Starting binder, a 72-residue minibinder: GPKIRLPKFLENPTPRAKEIMDKAAEYVGEDVELTTLEQHEDGEAILFIKVKGKHYMVRTDENANVTSLEET
Target, a luciferase domain-containing protein: MLSEPRPGPRPTTSDEGPHRQVDQRAPAALWGELVARVFALDGVVEGISQVSPASSRAVFLADLREELAPERSLAPGQRLEPVHLHGVDDTSLHLVLPPARAAELDRLGWAEPHQYADFGTEVMVYGPRDADELEAVVSVVEESLRFARGLDTRTA

In silico complex, binder last:
Amino acid sequence: MLSEPRPGPRPTTSDEGPHRQVDQRAPAALWGELVARVFALDGVVEGISQVSPASSRAVFLADLREELAPERSLAPGQRLEPVHLHGVDDTSLHLVLPPARAAELDRLGWAEPHQYADFGTEVMVYGPRDADELEAVVSVVEESLRFARGLDTRTA
Amino acid sequence: GPKIRLPKFLENPTPRAKEIMDKAAEYVGEDVELTTLEQHEDGEAILFIKVKGKHYMVRTDENANVTSLEET
């Protein structure tokens, strides 16, 4: 479970328009690898984000379409959407986590609150800068999927 | 002709995605391993590929024509 601080200063982000990462973006090859790793996870189906329509790629769960609670989805009241990934010109993710965990990753510098974080569960996670950070971000995505499934006190 | 190897999650591409993939593979002129395909609302796209162990990014325009190839 990710517990180390993210090295260095936080990335710059902007909320003029969509919430996006504007510097310290993942190198393109690493971003491609992160996307491939996420959509290869068991039980994941790709779709178009219901709340971030442009180039955002949604992570849906093949066998769980209905949210267990509104705070466990980026798109309350629609198909359960725990995670979506932005494009290569941004390299951040939005996802849901238990509130205490979201706050911890914010404190450690891996994430920041989503610009519309109504429940304390929604965060932007910064794109990985190297292979170690790639593993860290994949791990956080897996935590988010467990939270969406109501399994948020367990490891994979 | 050149072949493109798809990841499991992209094994059933739409006709548009297949057109983009085929034109990119033809442009590269070698066997390509596709990592992922990013498609934009304006019809432009970006392919993340590997060729002989090196990573590249291929951009295509709204007509699926290659506009750039760069090593990443």
């Amino acid at each position: 479970m990710l517990s180390e601080p993210r090295p260095g200063p936080r990335p710059t982000t902007s909320d003029e328009g969509p919430h996006r990462q504007v510097d310290q973006r993942a190198p393109a090859a690493l971003w491609g690898e992160l996307v491939a790793r996420v959509f290869a996870l068991d039980g994941v189906v790709e779709g178009i984000s219901q709340v971030s329509p442009a180039s955002s790629r949604a992570v849906f769960l093949a066998d769980l379409r209905e949210e267990l609670a509104p705070e466990r989805s980026l798109a309350p009241g629609q198909r359960l959407e725990p995670v979506h990934l932005h494009g290569v010109d941004d390299t951040s993710l939005h996802l849901v986590l238990p509130p205490a965990r979201a706050a911890e990753l914010d404190r450690l510098g891996w994430a920041e609150p989503h610009q519309y974080a109504d429940f304390g569960t929604e965060v932007m996670v910064y794109g990985p800068r190297d292979a170690d950070e790639l593993e860290a971000v994949v791990s956080v995505v897996e935590e988010s999927l467990r939270f969406a499934r109501g399994l948020d006190t367990r490891t994979a | 002709g050149p072949k493109i190897r798809l990841p499991k999650f992209l094994e059933n591409p739409t006709p548009r995605a297949k057109e983009i993939m085929d034109k990119a593979a033809e442009y590269v002129g070698e066997d390509v391993e596709l990592t992922t395909l990013e498609q934009h609302e304006d019809g432009e796209a970006i392919l993340f590929i590997k060729v002989k162990g090196k990573h590249y990014m291929v951009r295509t325009d709204e007509n699926a024509n290659v506009t750039s190839l760069e090593e990443t």

The sequence shown may be only one domain of the target. The binder sat against a helical surface made by A28, A29, W31, G32, E33, V35, A36, F39 and A40 of the target. Around it lay strand residues V44, E46 and R57 and loop residues L41, G43, A54, G87, V88 and D89. Much of this surface is small and apolar, with charges at E33, E46, R57 and D89.

In the starting design, binder F9 rested on target A36 and F39, T35 on G32 and E33, and F48 on A28, G32 and V88. T36 touched V35 and hydrogen-bonded to R57, while K50 formed a salt bridge with E33. E38 and E41 met the target's loops, and H55 and T72 covered its small alanines.

Every structure and every binding effect described here was computed; none was measured in a laboratory. Each candidate was compared with the parent, the best design so far, and replaced it only if predicted to be better.

The first candidate carried the mutations T35L, on the binder's second strand, and T72I, at its C-terminal end. It was a better predicted binder and became the parent. T35 had touched target G32 and E33; L35 kept both and added A36. T72 had met A28, and I72 reached A29 as well. The larger hydrophobic side chains probably covered more of the apolar helix, though the two mutations were not separated.

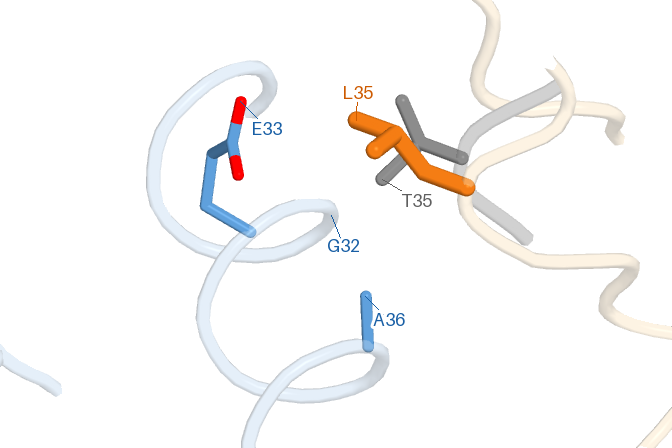
Close-up of T35L, with the old side chain in gray, the new one in orange and target residues G32, E33 and A36 in blue. Only one of the repeated predictions is pictured each time, with dashes for its possible hydrogen bonds; the description keeps to bonds found in a majority of the models.

The next candidate combined T36I, the neighbor of L35 on strand 2, with I72V. It was predicted to bind far more weakly, so the parent stayed. T36 had touched target V35 and hydrogen-bonded to R57, but the model could not place the new side chains reliably. Isoleucine's side chain cannot form that hydrogen bond, a likely part of the loss; I72V was the milder change.

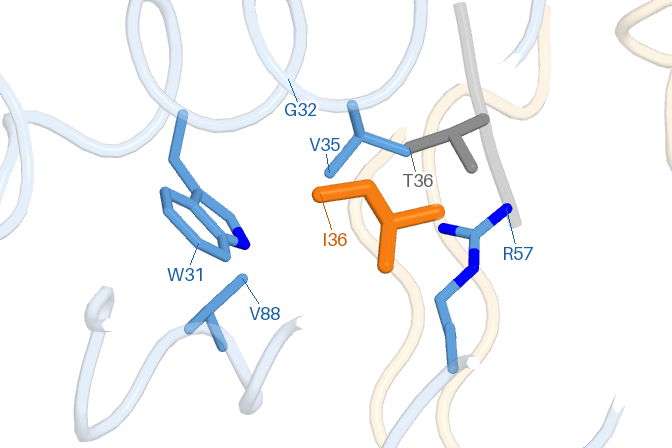
Close-up of T36I beside target W31, G32, V35, R57 and V88.

F9W, in a loop near the binder's start, was then paired with L35Q. Predicted affinity was far lower, and the parent was kept. W9 held A36 and F39 of the target and gained A40, yet Q35 lost nearly all of L35's contact with G32, E33 and A36. The links from K50 and H55 to E33 disappeared too. Polar glutamine was probably a poor substitute for leucine on this apolar patch.

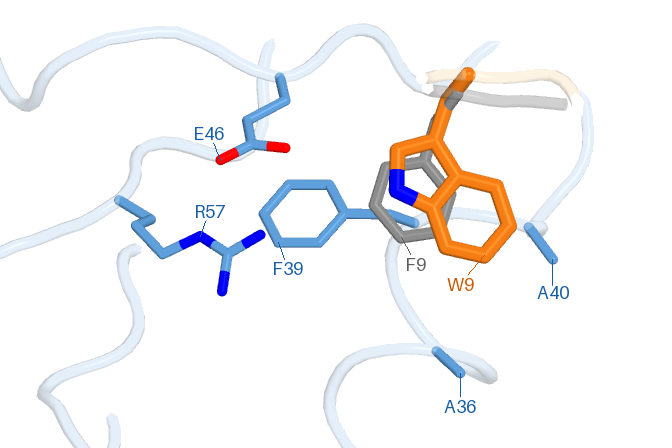
Close-up of F9W near target A36, F39, A40, E46 and R57.

F9W returned with A24L and Y27F on the binder's helix and H55R on strand 4. This combination was computed to be strongly unfavorable, leaving the parent unchanged. F9 had covered target A36 and F39, while H55 had touched A29 and hydrogen-bonded to E33; A24 and Y27 had no steady target contact. With no reliable placement for the new residues, the loss cannot be assigned to any one of them.

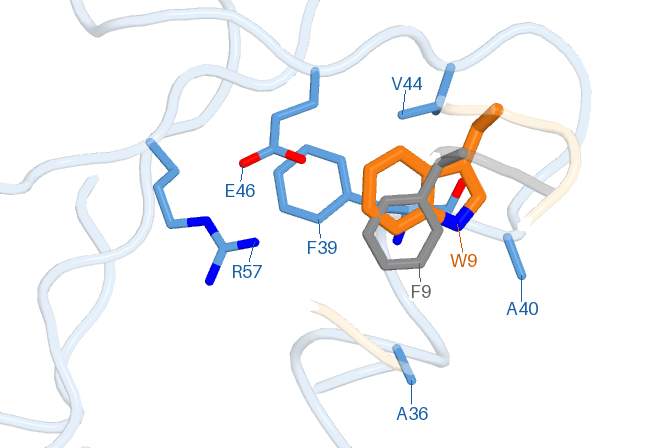
Close-up of F9W with target A36, F39, A40, V44, E46 and R57.

Q39M and H55Q came next, both on binder strands. The pair made a poorer predicted binder, by a plain rather than a large margin, and was not carried forward. Position 39 had no steady contact before or after. Q55 still touched target A29 and hydrogen-bonded to its backbone, but the link to E33 was gone, and so was L35's packing against G32, E33 and A36. Losing that hydrophobic contact may have mattered most, though which mutation disturbed it is unclear.

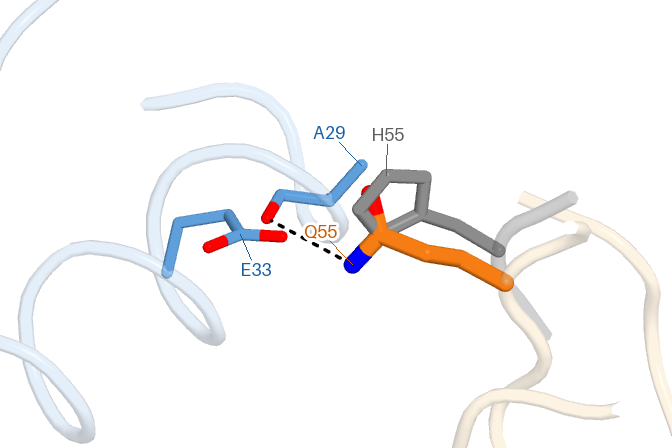
Close-up of H55Q beside target A29 and E33.

The following candidate held E41N in a loop, F48H on strand 3 and M57R on strand 4. It was predicted to bind far more weakly, and the parent remained. F48 had covered target A28, W31, G32 and V88, E41 had touched A54 and hydrogen-bonded to its backbone, and M57 had only grazed A28. None of the replacements was placed with confidence. Histidine is smaller and more polar than phenylalanine, so it may have filled the apolar patch less well.

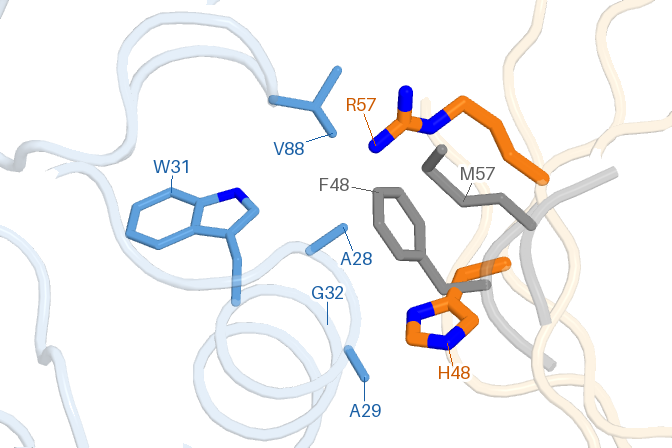
Close-up of F48H and M57R near target A28, A29, W31, G32 and V88.

F9Y, L35I, E38D and F48E were tested together, and the result was a far poorer predicted binder. The parent did not change. These positions had met target A36 and F39 (F9), G32, E33 and A36 (L35), G87 and the backbone of V88 (E38), and A28, W31, G32 and V88 (F48). The new contacts could not be trusted. A negative charge in place of F48's aromatic ring was probably unwelcome among these mostly apolar neighbors.

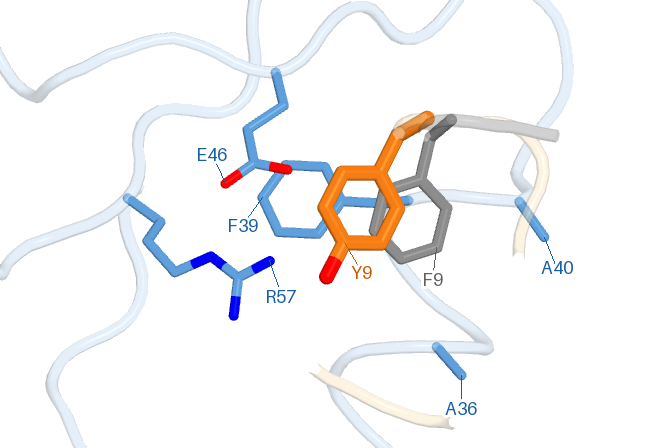
Close-up of F9Y laid onto the earlier design's pose, with target A36, F39, A40, E46 and R57.

Another candidate joined E41L, I46Q and F48Y. Predicted affinity was far lower, so it was set aside. E41 had hydrogen-bonded to the backbone of target A54, I46 had brushed V88, and F48 had covered A28, W31, G32 and V88. The model gave no dependable new arrangement. Leucine's side chain cannot replace E41's hydrogen bond, and tyrosine brings a polar hydroxyl to F48's apolar site; either could have contributed.

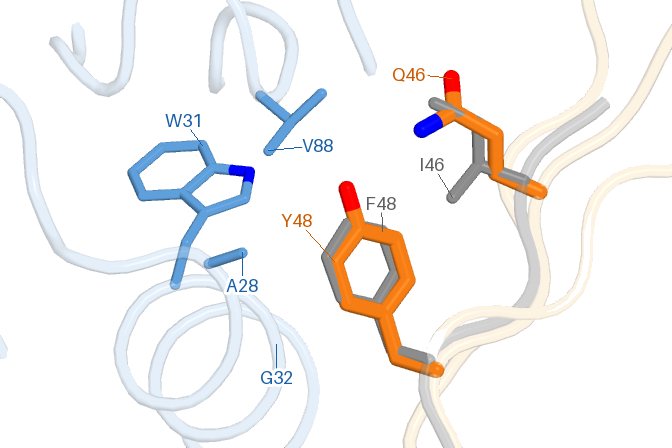
Close-up of F48Y and I46Q beside target A28, W31, G32 and V88.

F9M, E38R, E41R and H55Y formed the next set. It was computed to be strongly unfavorable, and the parent stood. E38 had touched target G87 and hydrogen-bonded to the backbone of V88, E41 had made similar contacts with A54, F9 had covered A36 and F39, and H55 had linked to E33. No new contact was reliable. Reversing the charge at both acidic positions may have upset the loop-facing edge, but the four changes remain entangled.

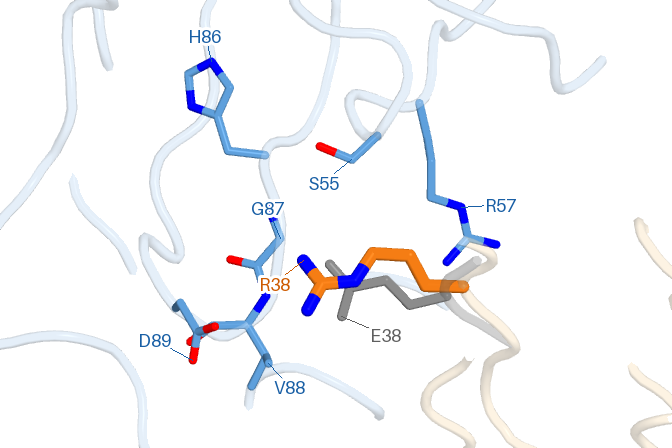
Close-up of E38R laid onto the earlier design's pose, with target S55, R57, H86, G87, V88 and D89.

The mutations F9H, E11Q and T14S, all in the binder's first loop, were then combined. This was a better predicted binder, and it became the new parent. F9 had rested on target A36 and F39; H9 kept F39, gave up A36 and gained E46. Positions 11 and 14 had no steady target contact in either form. Histidine, polar and able to carry a positive charge, may have suited acidic E46 better than phenylalanine did, but its share of the gain was not isolated.

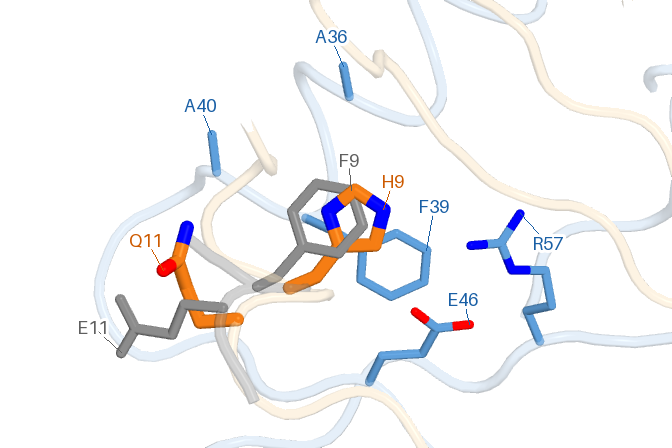
Close-up of F9H and E11Q with target A36, F39, A40, E46 and R57.

On strand 2, L37E was paired with E38R. The candidate was predicted to bind far more weakly than the new parent, which was retained. L37 had hydrogen-bonded to target R57 through its own backbone, while E38 had touched G87 and V88 and hydrogen-bonded to V88's backbone. Neither new residue was placed reliably. Swapping the charge at E38 probably disturbed its loop contacts, although L37E may have contributed as well.

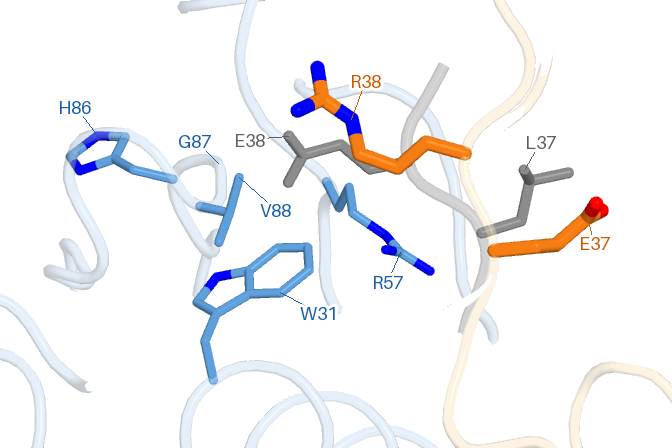
Close-up of E38R and L37E near target W31, R57, H86, G87 and V88.

S14T, M21I, A25F and D42N came as a group: two loop positions and two on the binder's helix. Predicted affinity was higher, and this candidate became the parent. S14T restored the starting residue. None of the four positions had a steady target contact before or after, so the contacts do not explain the gain. An effect on the binder's own folding is possible, but untested here.

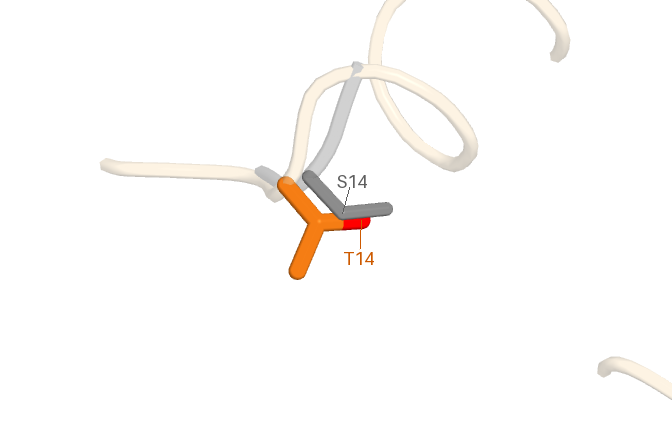
Close-up of S14T, with no target residue near enough to be drawn.

L35R, T36I, E38K and F48M were introduced at once. The outcome was a far poorer predicted binder, and the parent was unchanged. The old residues had spanned target G32, E33 and A36 (L35), V35 and R57 (T36), G87 and V88 (E38), and A28 and W31 (F48). None of the new ones had a trustworthy position. E38 also lay near D89, a like charge, yet lysine's opposite charge did not rescue this set. Charged arginine was probably a poor match for L35's apolar contacts.

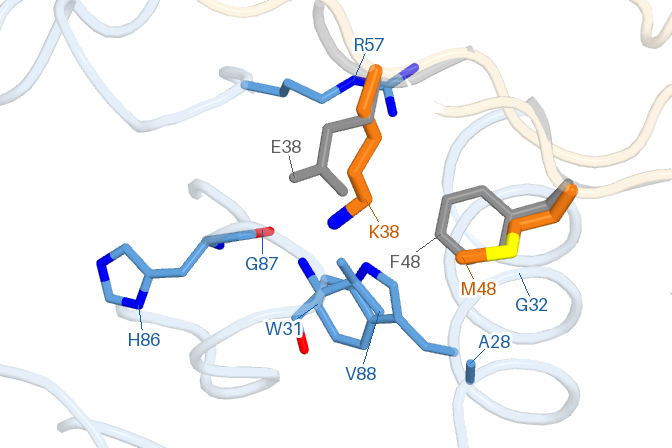
Close-up of E38K and F48M laid onto the earlier design's pose, with target A28, W31, G32, R57, H86, G87 and V88.

T36A, L37I, E38D and E41D were milder changes, three on strand 2 and one in a loop. Even so, the set was predicted to bind far more weakly and was not adopted. A36 still touched target V35 but lost the hydrogen bond to R57. I37 kept its backbone hydrogen bond to R57. D38 exchanged its contacts with G87 and V88 for a salt bridge with R57, and D41 barely reached A54. The shorter side chains probably gave up useful contact, which the new salt bridge did not offset.

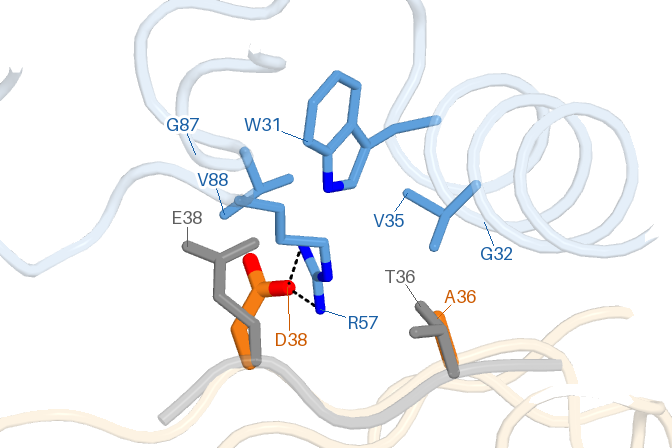
Close-up of E38D and T36A beside target W31, G32, V35, R57, G87 and V88.

With L35S and T36D, two adjacent strand positions changed. Predicted affinity was far lower, and the parent stayed in place. S35 kept only G32 of the target, losing E33 and A36. D36 still touched V35 and replaced the hydrogen bond to R57 with a salt bridge. Elsewhere, K8 lost its hydrogen bond to the backbone of L41, L37 its backbone hydrogen bond to R57, and F48 its contact with W31. Small, polar serine probably left the apolar patch poorly covered.

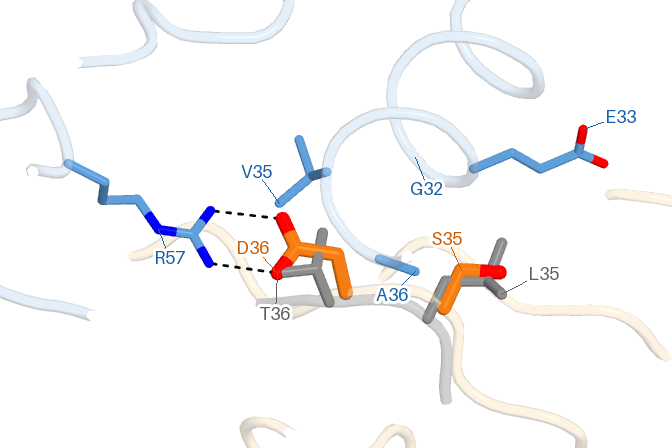
Close-up of T36D and L35S with target G32, E33, V35, A36 and R57.

L37F, E38S, I46F and F48Y made up another strand-centered candidate. It was computed to be strongly unfavorable, and the parent was kept. E38 had bridged to target G87 and V88, F48 had covered A28, W31, G32 and V88, and I46 had only brushed V88. The new side chains had no dependable placement. Serine is shorter than glutamate and uncharged, so it may not have replaced E38's loop contacts.

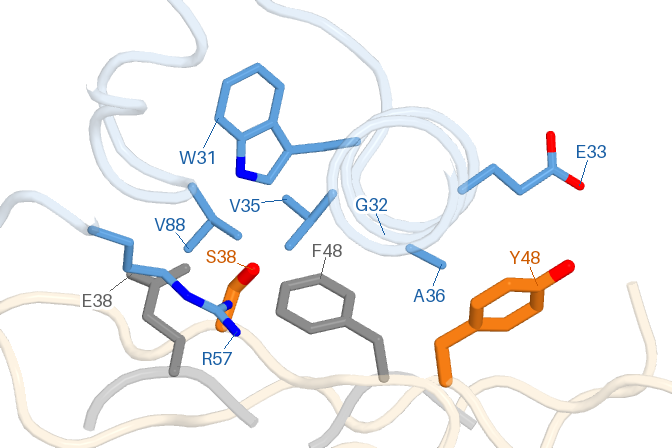
Close-up of F48Y and E38S near target W31, G32, E33, V35, A36, R57 and V88.

T36L, E38L, F48D and I72R were then combined, yielding a far poorer predicted binder. Nothing was carried forward. T36 had hydrogen-bonded to target R57, E38 to the backbone of V88, and F48 and I72 had both covered A28. The new contacts were too uncertain to read. Placing charges at 48 and 72, where hydrophobic residues had met small apolar ones, was a probable source of trouble.

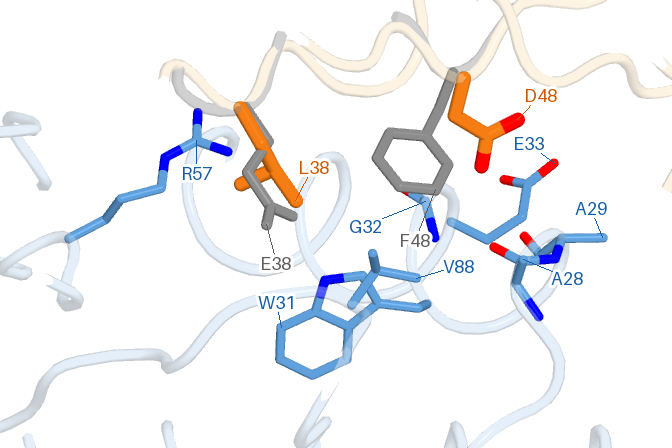
Close-up of E38L and F48D laid onto the earlier design's pose, with target A28, A29, W31, G32, E33, R57 and V88.

K8F, in the first loop, accompanied L37D and E38I on strand 2. This candidate was predicted to bind far more weakly, and the parent remained. The side chain of K8 had hydrogen-bonded to the backbone of target L41, and E38's to that of V88. The model offered no reliable new pose. Neither phenylalanine nor isoleucine has a side chain that can make such hydrogen bonds, which may account for part of the loss.

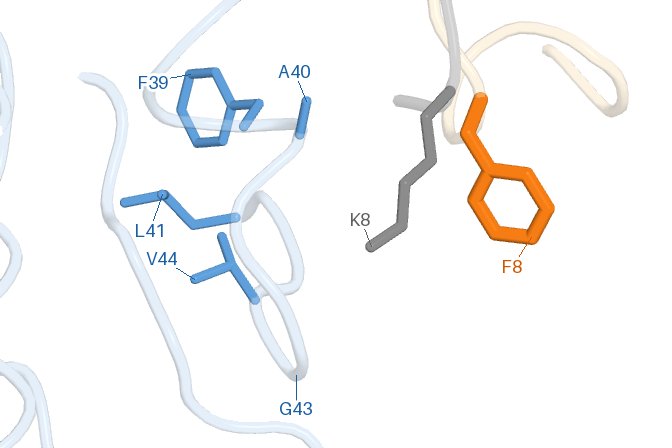
Close-up of K8F laid onto the earlier design's pose, with target F39, A40, L41, G43 and V44.

The last candidate brought together L35R, T36F and F48T. Predicted affinity was far lower, so the parent stood. L35 had covered target G32, E33 and A36, T36 had touched V35 and hydrogen-bonded to R57, and F48 had spanned A28, W31, G32 and V88. The replacements could not be placed with confidence. Small, polar threonine probably covered less of the apolar surface than F48, while the other two mutations may have added to the loss.

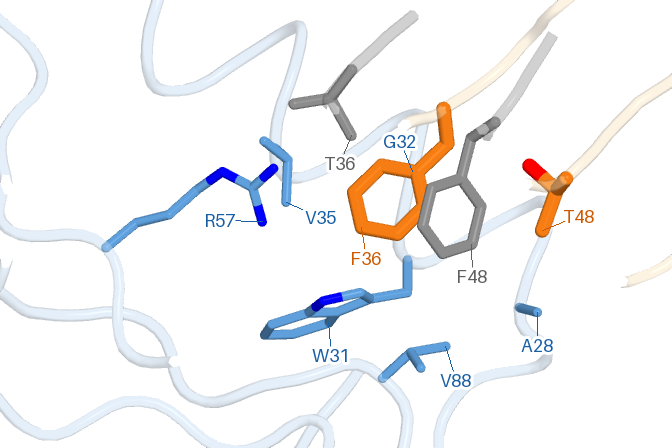
Close-up of T36F and F48T beside target A28, W31, G32, V35, R57 and V88.

The overall best was therefore the parent established by the S14T, M21I, A25F and D42N group. It differed from the start by F9H, E11Q, M21I, A25F, T35L, D42N and T72I, and was a far better predicted binder.

Final binder: GPKIRLPKHLQNPTPRAKEIIDKAFEYVGEDVELLTLEQHENGEAILFIKVKGKHYMVRTDENANVTSLEEI

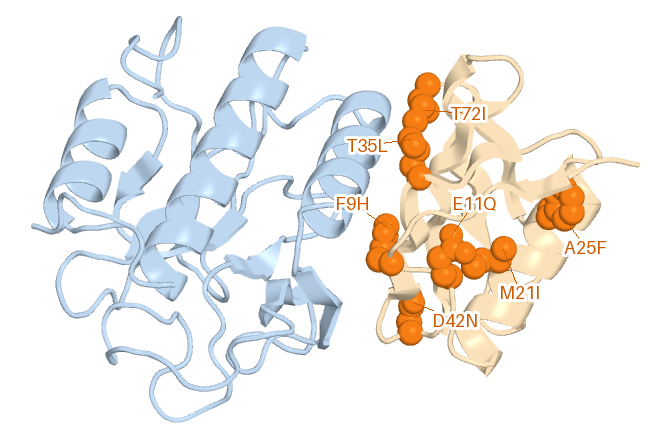
The whole final complex, with the target in pale blue, the binder in pale orange and the side chains that differ from the start shown as orange spheres.

Taken together, the predictions favored a binder that covered the target's small, apolar helix with hydrophobic side chains. Leucine at 35 and phenylalanine at 48 carried much of that surface, while isoleucine at 72 extended it over A28 and A29. Polar or charged replacements at 35 and 48 appeared only in losing sets, as did the closer substitutes L35I, F48Y and F48M, so keeping L35 and F48 was the safer choice.

Around that core, the predictions favored specific polar contacts. Threonine at 36 combined a touch on V35 with a hydrogen bond to R57, and no replacement tried there, whether hydrophobic or acidic, was in a winning set. Glutamate at 38 reached G87 and V88 despite lying near D89; shortening it, removing its charge or reversing it never accompanied a gain. K8, L37, E41, K50 and H55 supplied further links to L41, R57, A54, E33 and A29, and were best left alone, though K50 was never mutated.

Position 9 favored histidine, near F39 and E46, over the tryptophan, tyrosine and methionine tried. Gains could also come from positions with no steady target contact, for reasons the contacts do not show. Since every candidate combined several mutations, these remain predicted preferences for positions, not proven effects of single residues. What the predictions most clearly advised against was putting charge or small polar groups on the apolar patch, or giving up the hydrogen bonds at its edge.